# Side-chain preferences of a nanobody against the ribosomal silencing factor RsfS

The starting design is a nanobody (VHH) modelled with all three CDRs and part of its framework against RsfS, a ribosomal silencing factor from Verrucomicrobiota.

Target sequence: MRERFGVIEMCAHAASEKKAENLVLLDLRGISSWTDFFLIGSALSEPQLKAIASSIREQLRDRLQLQPLSVSGSPASQWIVIDYGGVVAHLFLKEKREFYAIENLWRDAPRLRGPWLDR

Starting design: QLQLVESGGGLVQPGGSLRLSCEASGFTFSSYFMGWYRQAPGKQRELVAFIYTNGITLYADSVKGRFTISRDNAKNTVYLQMNSLRPEDTAIYYCAAILLPDDGTYDYWGKGTPVTVSS

The predicted pose of the binder on its target:
């Protein structure tokens, strides 16, 4: 029996535990060319970026027995993309996030809310 | 030398169609994320369509259902099929190629192709 706690909620929780900044979760369900959920988060340093990416991958592996379909980038690239099929996570250093502006594709898209988006 | 050359822009009436092409030379195209950005006079550059190395596509809400990004790795070319064009689609369209290796982020930008939608 699959858990009701979704992959996107686990990703967001794992990222928040490592203090990812400006987490944005987009609900893309019903959109034919895209995954179900899109997560965007920032880090202030390459070590923090590594910690965030590791937290996501370890928690999804340990709790959901889920491995990514692919991982692009590294802490040195300052932009990591983790593709779980139904969820795609983009993790950036802050300046890279602003430069490539991926989240601007969905300025008016539905945003998910939850306890991981702490004030 | 790594180069991106856009083509296919021009003047078209509202409701018309254009197909933009972006041909890459001097590199292995299949390893790159590809994007189409546009910039209208007096406005900030915006990402309109993005395609991952695994073929997953993402679109801005303003163009979804009207624009289609695709890639042909054998021809080192990315396309943007633009249907049902509107005056607000008027802009210079730029192709971008982004590589995320273990030692950094590398990007390349075309010089742009102008698109004008006017009656």
């Amino acid at each position: 029996m699959r858990e009701r706690f979704g992959v996107i909620e686990m990703c967001a929780h794992a990222a928040s535990e490592k203090k990812a900044e400006n987490l944005v979760l987009l609900d893309l369900r019903g959109i034919s060319s895209w995954t179900d959920f899109f997560l965007i988060g920032s880090a202030l340093s390459e070590p923090q970026l590594k910690a965030i990416a590791s937290s996501i991958r370890e928690q999804l592996r340990d709790r959901l027995q889920l491995q990514p379909l692919s991982v692009s980038g590294s802490p040195a690239s300052q932009w990591i993309v983790i593709d779980y099929g139904g969820v795609v996570a983009h993790l950036f250093l802050k300046e890279k996030r602003e430069f490539y502006a991926i989240e601007n594709l969905w300025r008016d898209a539905p945003r998910l809310r939850g306890p991981w988006l702490d004030r | 030398q790594l180069q991106l050359v856009e083509s296919g822009g021009g003047l078209v009436q509202p409701g018309g169609s254009l197909r933009l092409s972006c041909e890459a030379s001097g590199f292995t195209f299949s390893s790159y994320f590809m994007g189409w950005y546009r910039q209208a006079p007096g406005k900030q550059r915006e990402l309109v369509a993005f395609i991952y190395t695994n073929g997953i596509t993402l679109y801005a809400d303003s163009v979804k259902g009207r624009f289609t990004i695709s890639r042909d790795n054998a021809k080192n070319t990315v396309y943007l099929q633009m249907n049902s064009l509107r005056p607000e689609d008027t802009a210079i369209y730029y192709c971008a190629a982004i590589l995320l290796p273990d030692d950094g982020t590398y990007d390349y930008w075309g010089k742009g192709t102008p698109v004008t939608v006017s009656s």

Numbering is sequential along each chain and follows no antibody scheme. Binder F33, I98 and L100 gather around target W79, on a strand, while Y52, I56 and L58 of CDR2 meet target W34, in a loop. Framework residues Y37 and R45 hydrogen-bond to the backbone of target Y100 and F99, respectively, in a helix.

All structures and binding effects described here come from computation, not experiment. Each step mutates the incumbent, the best design so far, and is compared with it.

## Step 1: L100F

L100F in CDR3 is predicted to impair binding. The leucine lies against target S72, G73 and W79 and shares a backbone hydrogen bond with G73. The variant cannot be placed reliably, so a poor fit for the larger ring is only an inference.

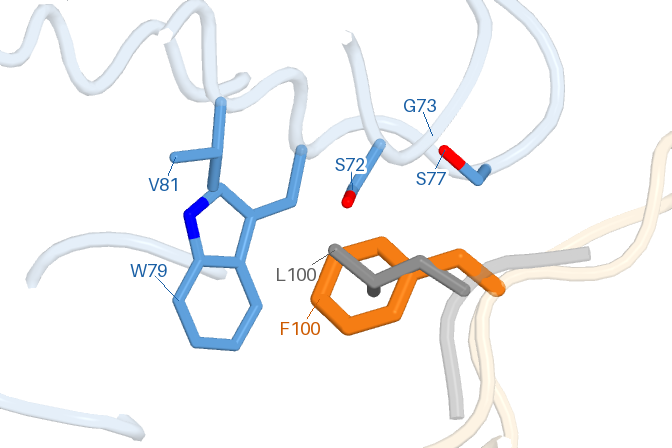
L100F near target S72, G73 and W79, with the old side chain gray, the new one orange and target residues blue. Only one of the repeated predictions is pictured each time, with dashes for its possible hydrogen bonds; the text goes by what most predictions agree on, which may be fewer bonds.

## Step 2: D103L

D103L leaves predicted binding about the same and is not kept. Either side chain only grazes target A76, so charge seems to matter little at this edge of CDR3.

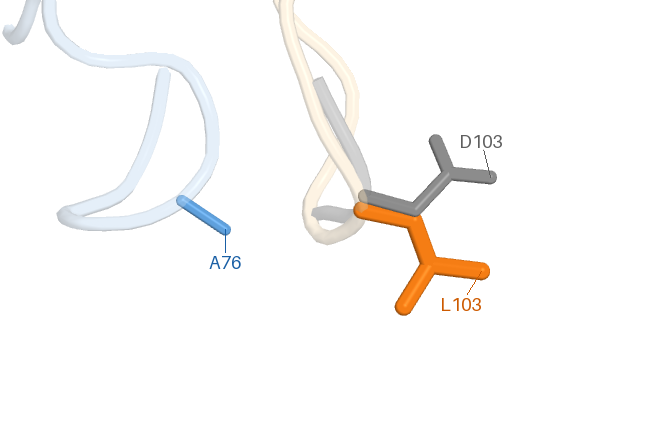
D103L beside target A76.

## Step 3: I98P and P101Y

Together, I98P and P101Y give a predicted loss. In the incumbent, I98 contacts target W79 and Y100, while P101 just reaches target S74 and S77. The variant has no dependable pose. Moving a proline could reshape CDR3, but neither mutation can be blamed alone.

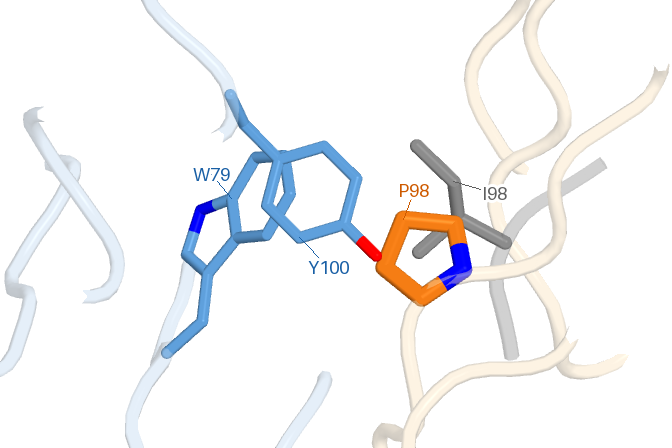
I98P with target W79 and Y100.

## Step 4: L58A

L58A is superior by the score and becomes the incumbent. Leucine at this CDR2 position touches target W34, F38, L105 and W106, whereas alanine retains only W106. Binder D61 also trades a backbone hydrogen bond with target L105 for contact with target D108. A gain despite reduced contact suggests that leucine crowds this largely aromatic patch.

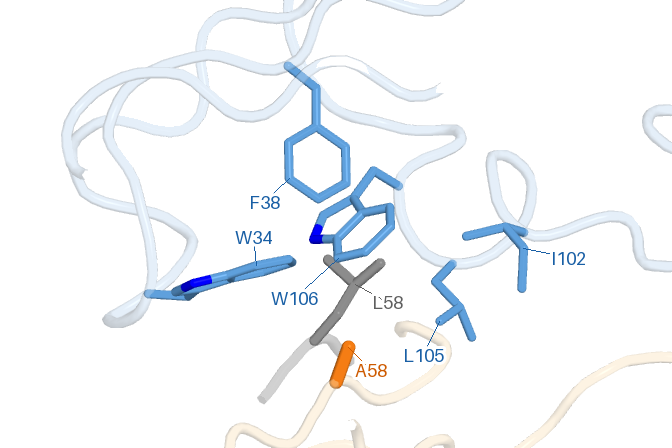
L58A among target W34, F38, L105 and W106.

## Step 5: I56N

I56N brings a predicted gain and is carried forward with L58A. Both residues rest against target W34, so the contacts do not explain the difference. A less bulky side chain may sit more easily beside the indole ring.

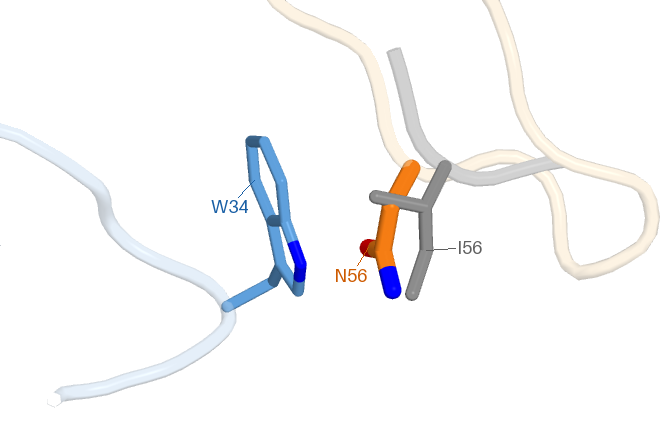
I56N beside target W34.

## Step 6: I98T

I98T is predicted to impair binding severely. The isoleucine bridges target W79 and Y100, and with threonine no trustworthy placement emerges. Threonine keeps the branching but is shorter and carries a hydroxyl, which probably suits the space between two aromatic rings poorly.

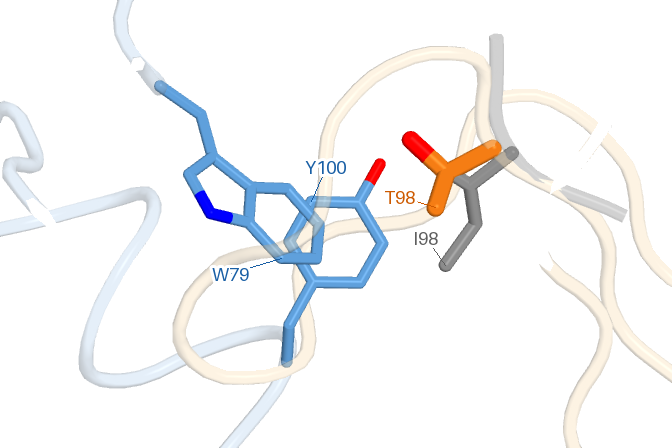
I98T laid onto the incumbent's pose, with target W79 and Y100.

## Step 7: F33W

The CDR1 mutation F33W is inferior by the score. Tryptophan keeps the contacts with target W79 and V81 and adds S72, but binder Y52 loses both its packing and its hydrogen bond with target H90. The larger ring may disturb its CDR2 neighbour.

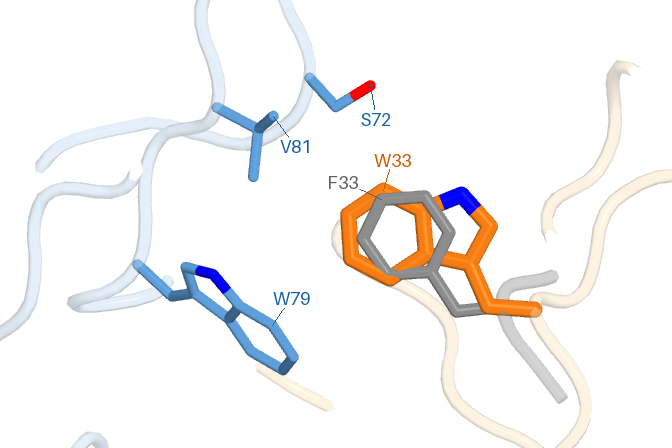
F33W with target S72, W79 and V81.

## Step 8: N56V

N56V makes no appreciable difference to the score, and asparagine stays. Valine also lies against target W34, although a few contacts lapse elsewhere, including binder R45 packing against target F99. The tie suggests that compactness matters more here than polarity.

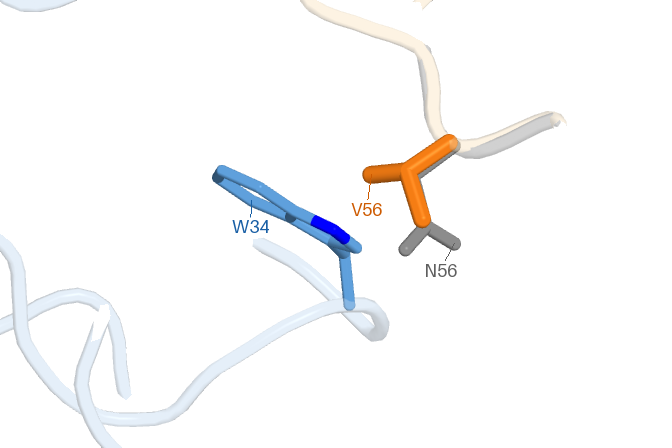
N56V beside target W34.

## Step 9: L100M and G104Y

A predicted loss follows L100M with G104Y. Methionine preserves the backbone bond to target G73 and the contact with W79, but no longer packs against S72, G73 or S77. Binder residue 104 only skims target A76 and S77 in either form. Looser packing by the flexible methionine is one possible cause, and the loss of glycine's backbone freedom is another.

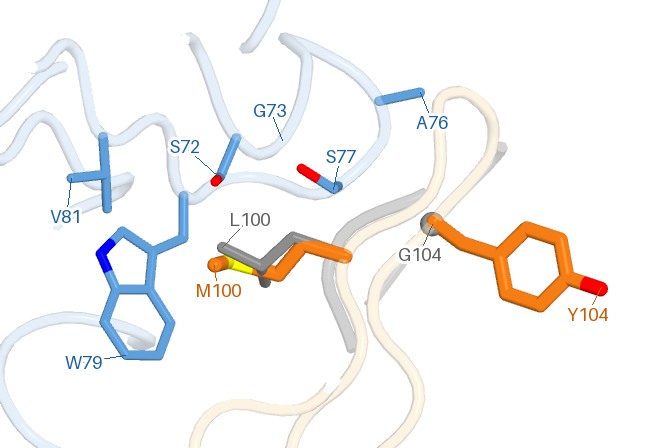
L100M and G104Y with target S72, G73, A76, S77 and W79.

## Step 10: Y52F and D102Y

The pair Y52F and D102Y scores level with the incumbent and is not adopted. Without its hydroxyl, binder residue 52 loses the hydrogen bond to target H90, but its ring still meets W34 and H90 and now reaches W106. Binder residue 102 bonds to target S74 through its backbone, which tyrosine does too. The mutations may each be neutral, or they may cancel.

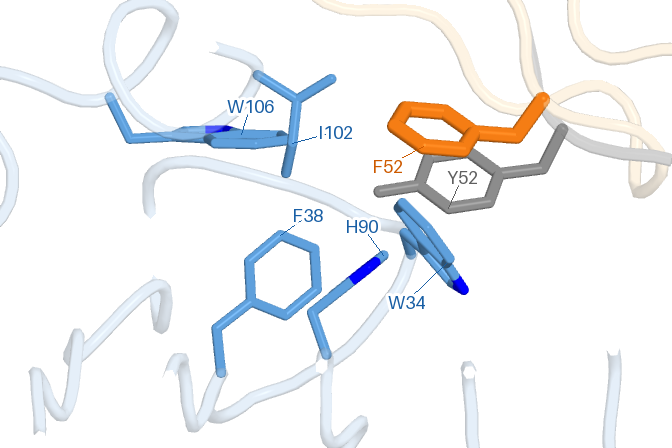
Y52F among target W34, H90 and W106.

## Step 11: F33R

F33R produces a large predicted loss. Phenylalanine covers target W79 and V81, whereas the arginine variant cannot be positioned with confidence. Burying a charge against this nonpolar surface is likely to be costly.

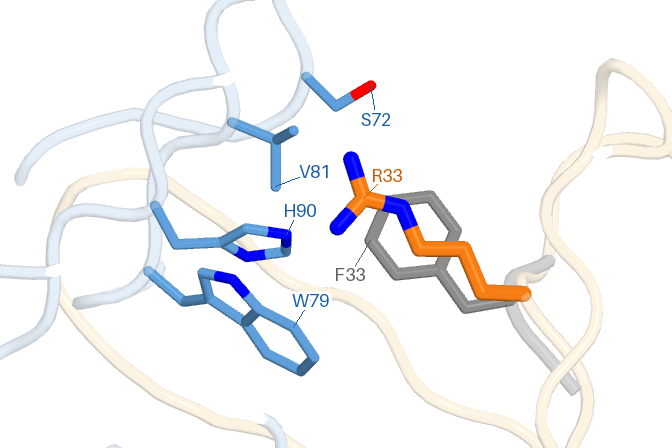
F33R laid onto the incumbent's pose, with target S72, W79, V81 and H90.

## Step 12: D103L and D107S

Combining D103L with D107S is predicted to impair binding. Binder residue 103 remains peripheral, and S107, like the aspartate, hydrogen-bonds to target Y100, also packing against it. Elsewhere, binder L100 loses target S77 and binder P101 its bond to target S74. D103L was neutral in the starting design, so suspicion falls on D107S, although its own contacts show no defect.

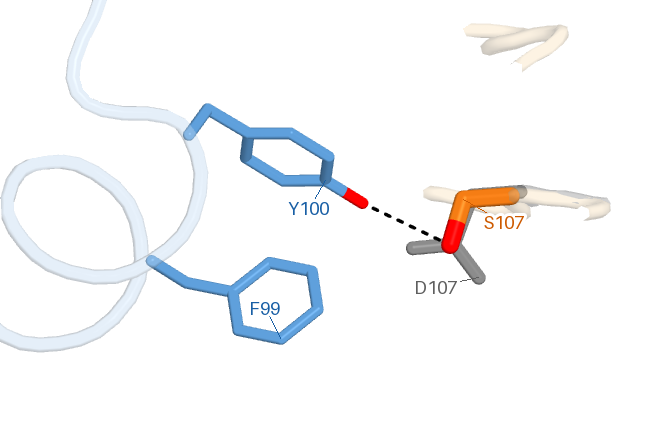
D107S with target F99 and Y100.

## Step 13: A58L

The reversion A58L is inferior by the score. Leucine reaches target F38 and L105 but gives up alanine's contact with target W106. This agrees with step 4: the smaller residue is preferred whether binder position 56 holds isoleucine or asparagine.

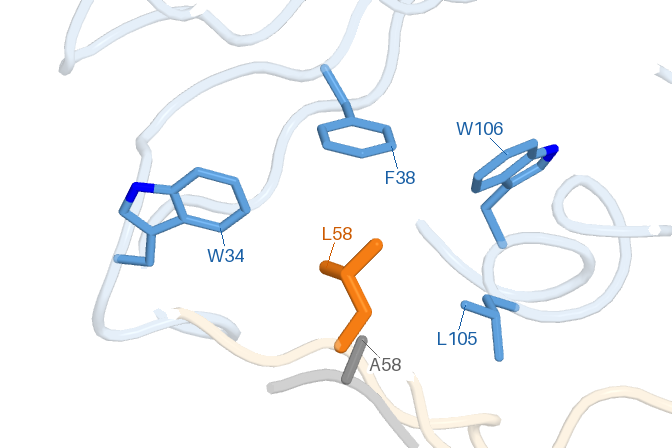
A58L among target W34, F38, L105 and W106.

## Step 14: T57S and L100Y

T57S with L100Y is far inferior by the score. Neither residue at binder position 57 makes a lasting contact in this comparison. The new tyrosine merely brushes target G73, forfeiting leucine's packing and backbone bond, and binder P101 and D102 both lose their bonds to target S74. Alongside step 1, this suggests that an aromatic ring does not fit here, though T57S may contribute.

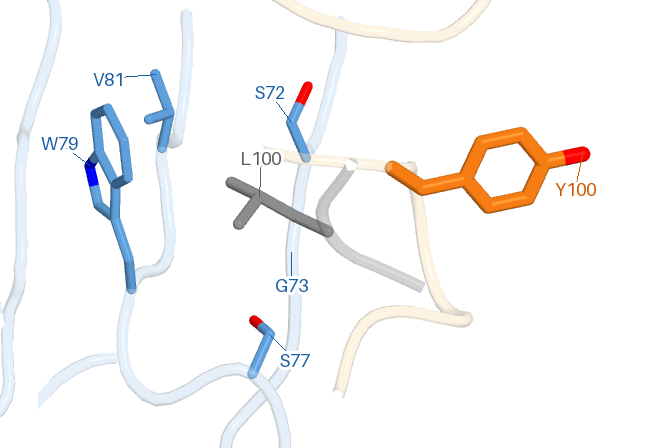
Binder L100Y with target S72, G73, S77 and W79.

## Step 15: N56L

For N56L, the result is a predicted loss. Leucine keeps target W34 and extends to F38, while CDR3 loses contacts with target S74 and S77. Valine lost those too without penalty, so bulk is the likelier cause: leucine and isoleucine both trail asparagine.

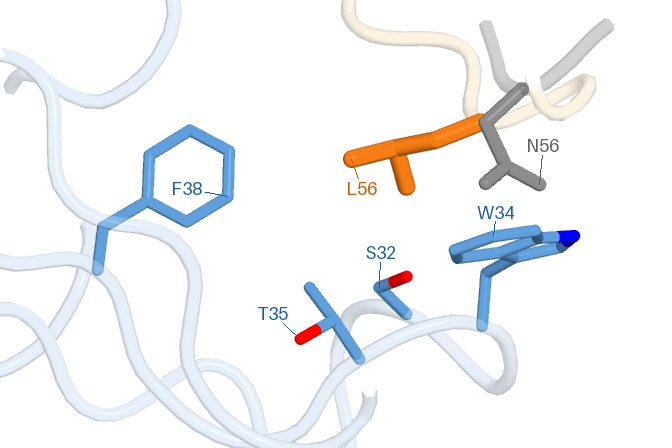
N56L near target W34 and F38.

## Step 16: Y59F and L100D

Y59F and L100D together are predicted to impair binding. Binder residue 59 has only a glancing contact with target L105 before and after. The aspartate holds none of leucine's contacts, and the CDR3 backbone bonds to target S74 disappear, although binder L99 now meets target W79. A carboxylate probably cannot replace a hydrophobic side chain here, but its effect is not isolated.

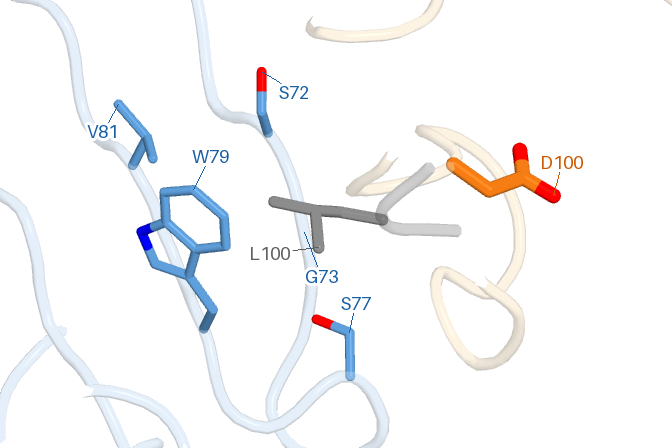
Binder L100D with target S72, G73, S77 and W79.

## Step 17: Y52F and P101S

Y52F and P101S together are predicted to improve binding, and both enter the incumbent. F52 keeps target W34 and exchanges H90 for W106, so its ring contacts two tryptophans. S101 retains proline's backbone bond to target S74, while binder L100 loses its bond to target G73 and its contact with S77. Y52F gave no gain when paired with D102Y, so serine may help by relaxing CDR3, but neither mutation is tested alone.

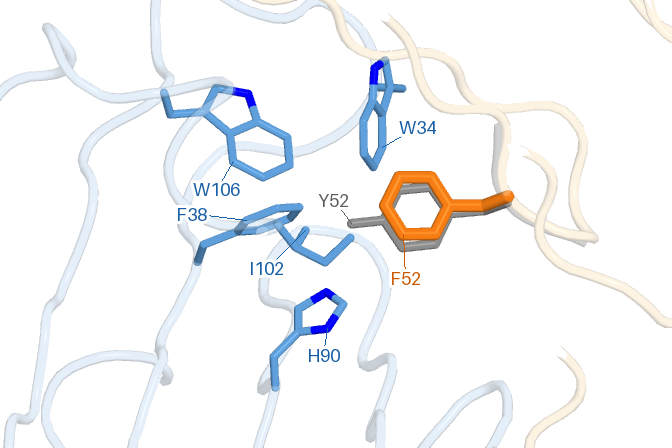
Y52F with target W34, F38, H90 and W106.

## Step 18: F52S

F52S registers a predicted loss. Serine still touches target W34 but no longer reaches W106, and new contacts from binder F50 to target W34 and L105 do not make up the difference. A ring appears to fill this site better than a small polar group.

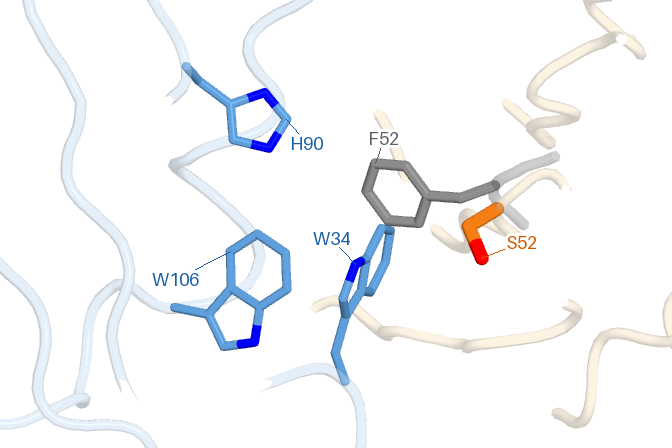
F52S with target W34, H90 and W106.

## Step 19: F33L

With F33L, predicted binding is essentially unchanged, and the incumbent stands. Leucine holds target W79 but loses V81. Binder F52 shifts from target W34 to F38, and binder N54 gains a hydrogen bond to target D83. A medium-sized hydrophobic residue seems sufficient here, aromatic or not.

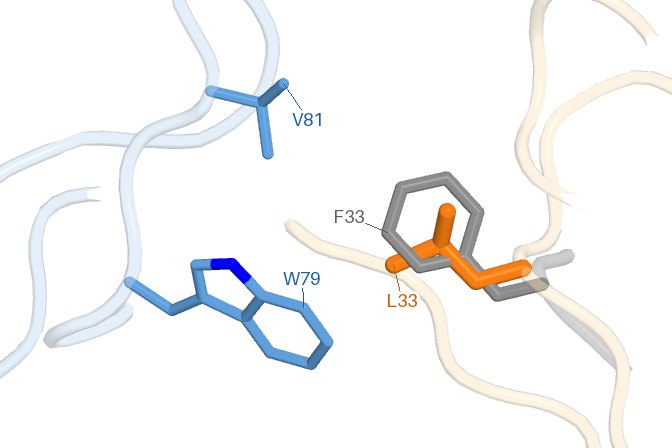
F33L with target W79 and V81.

## The final design and what the target favors

The best design is the incumbent from step 17, carrying Y52F, I56N, L58A and P101S. It is far superior to the start by the score, and its interface is predicted with moderate confidence.

Final design: QLQLVESGGGLVQPGGSLRLSCEASGFTFSSYFMGWYRQAPGKQRELVAFIFTNGNTAYADSVKGRFTISRDNAKNTVYLQMNSLRPEDTAIYYCAAILLSDDGTYDYWGKGTPVTVSS

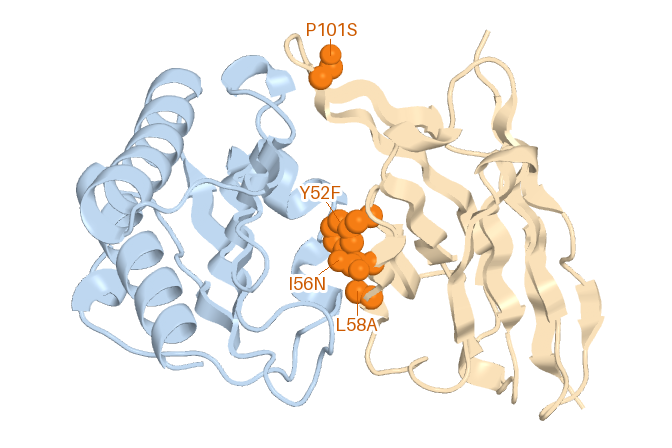
The final complex, with the target pale blue, the binder pale orange and side chains that differ from the start as orange spheres.

Around target W79, the predictions favor hydrophobic binder side chains of matched size: phenylalanine or leucine at 33, isoleucine at 98 and leucine at 100. They strongly disfavor arginine at 33 and threonine at 98, and also count against tryptophan at 33. Every variant replacing binder L100 fares worse, although only phenylalanine is tested alone.

Near target W34 and W106, they favor a ring at binder position 52 with compact neighbours: asparagine or valine at 56 and alanine at 58. Leucine at either 56 or 58 touches more of the target yet scores lower.

Binder residues 101 and 102 hold target S74 through their backbones, and serine at 101 is favored in combination with F52, while position 103 appears tolerant. At the helix bearing target F99 and Y100, binder Y37, R45, T105, D107 and W109 supply hydrogen bonds and packing. Of these only D107 is varied, and the predictions tentatively favor keeping the aspartate.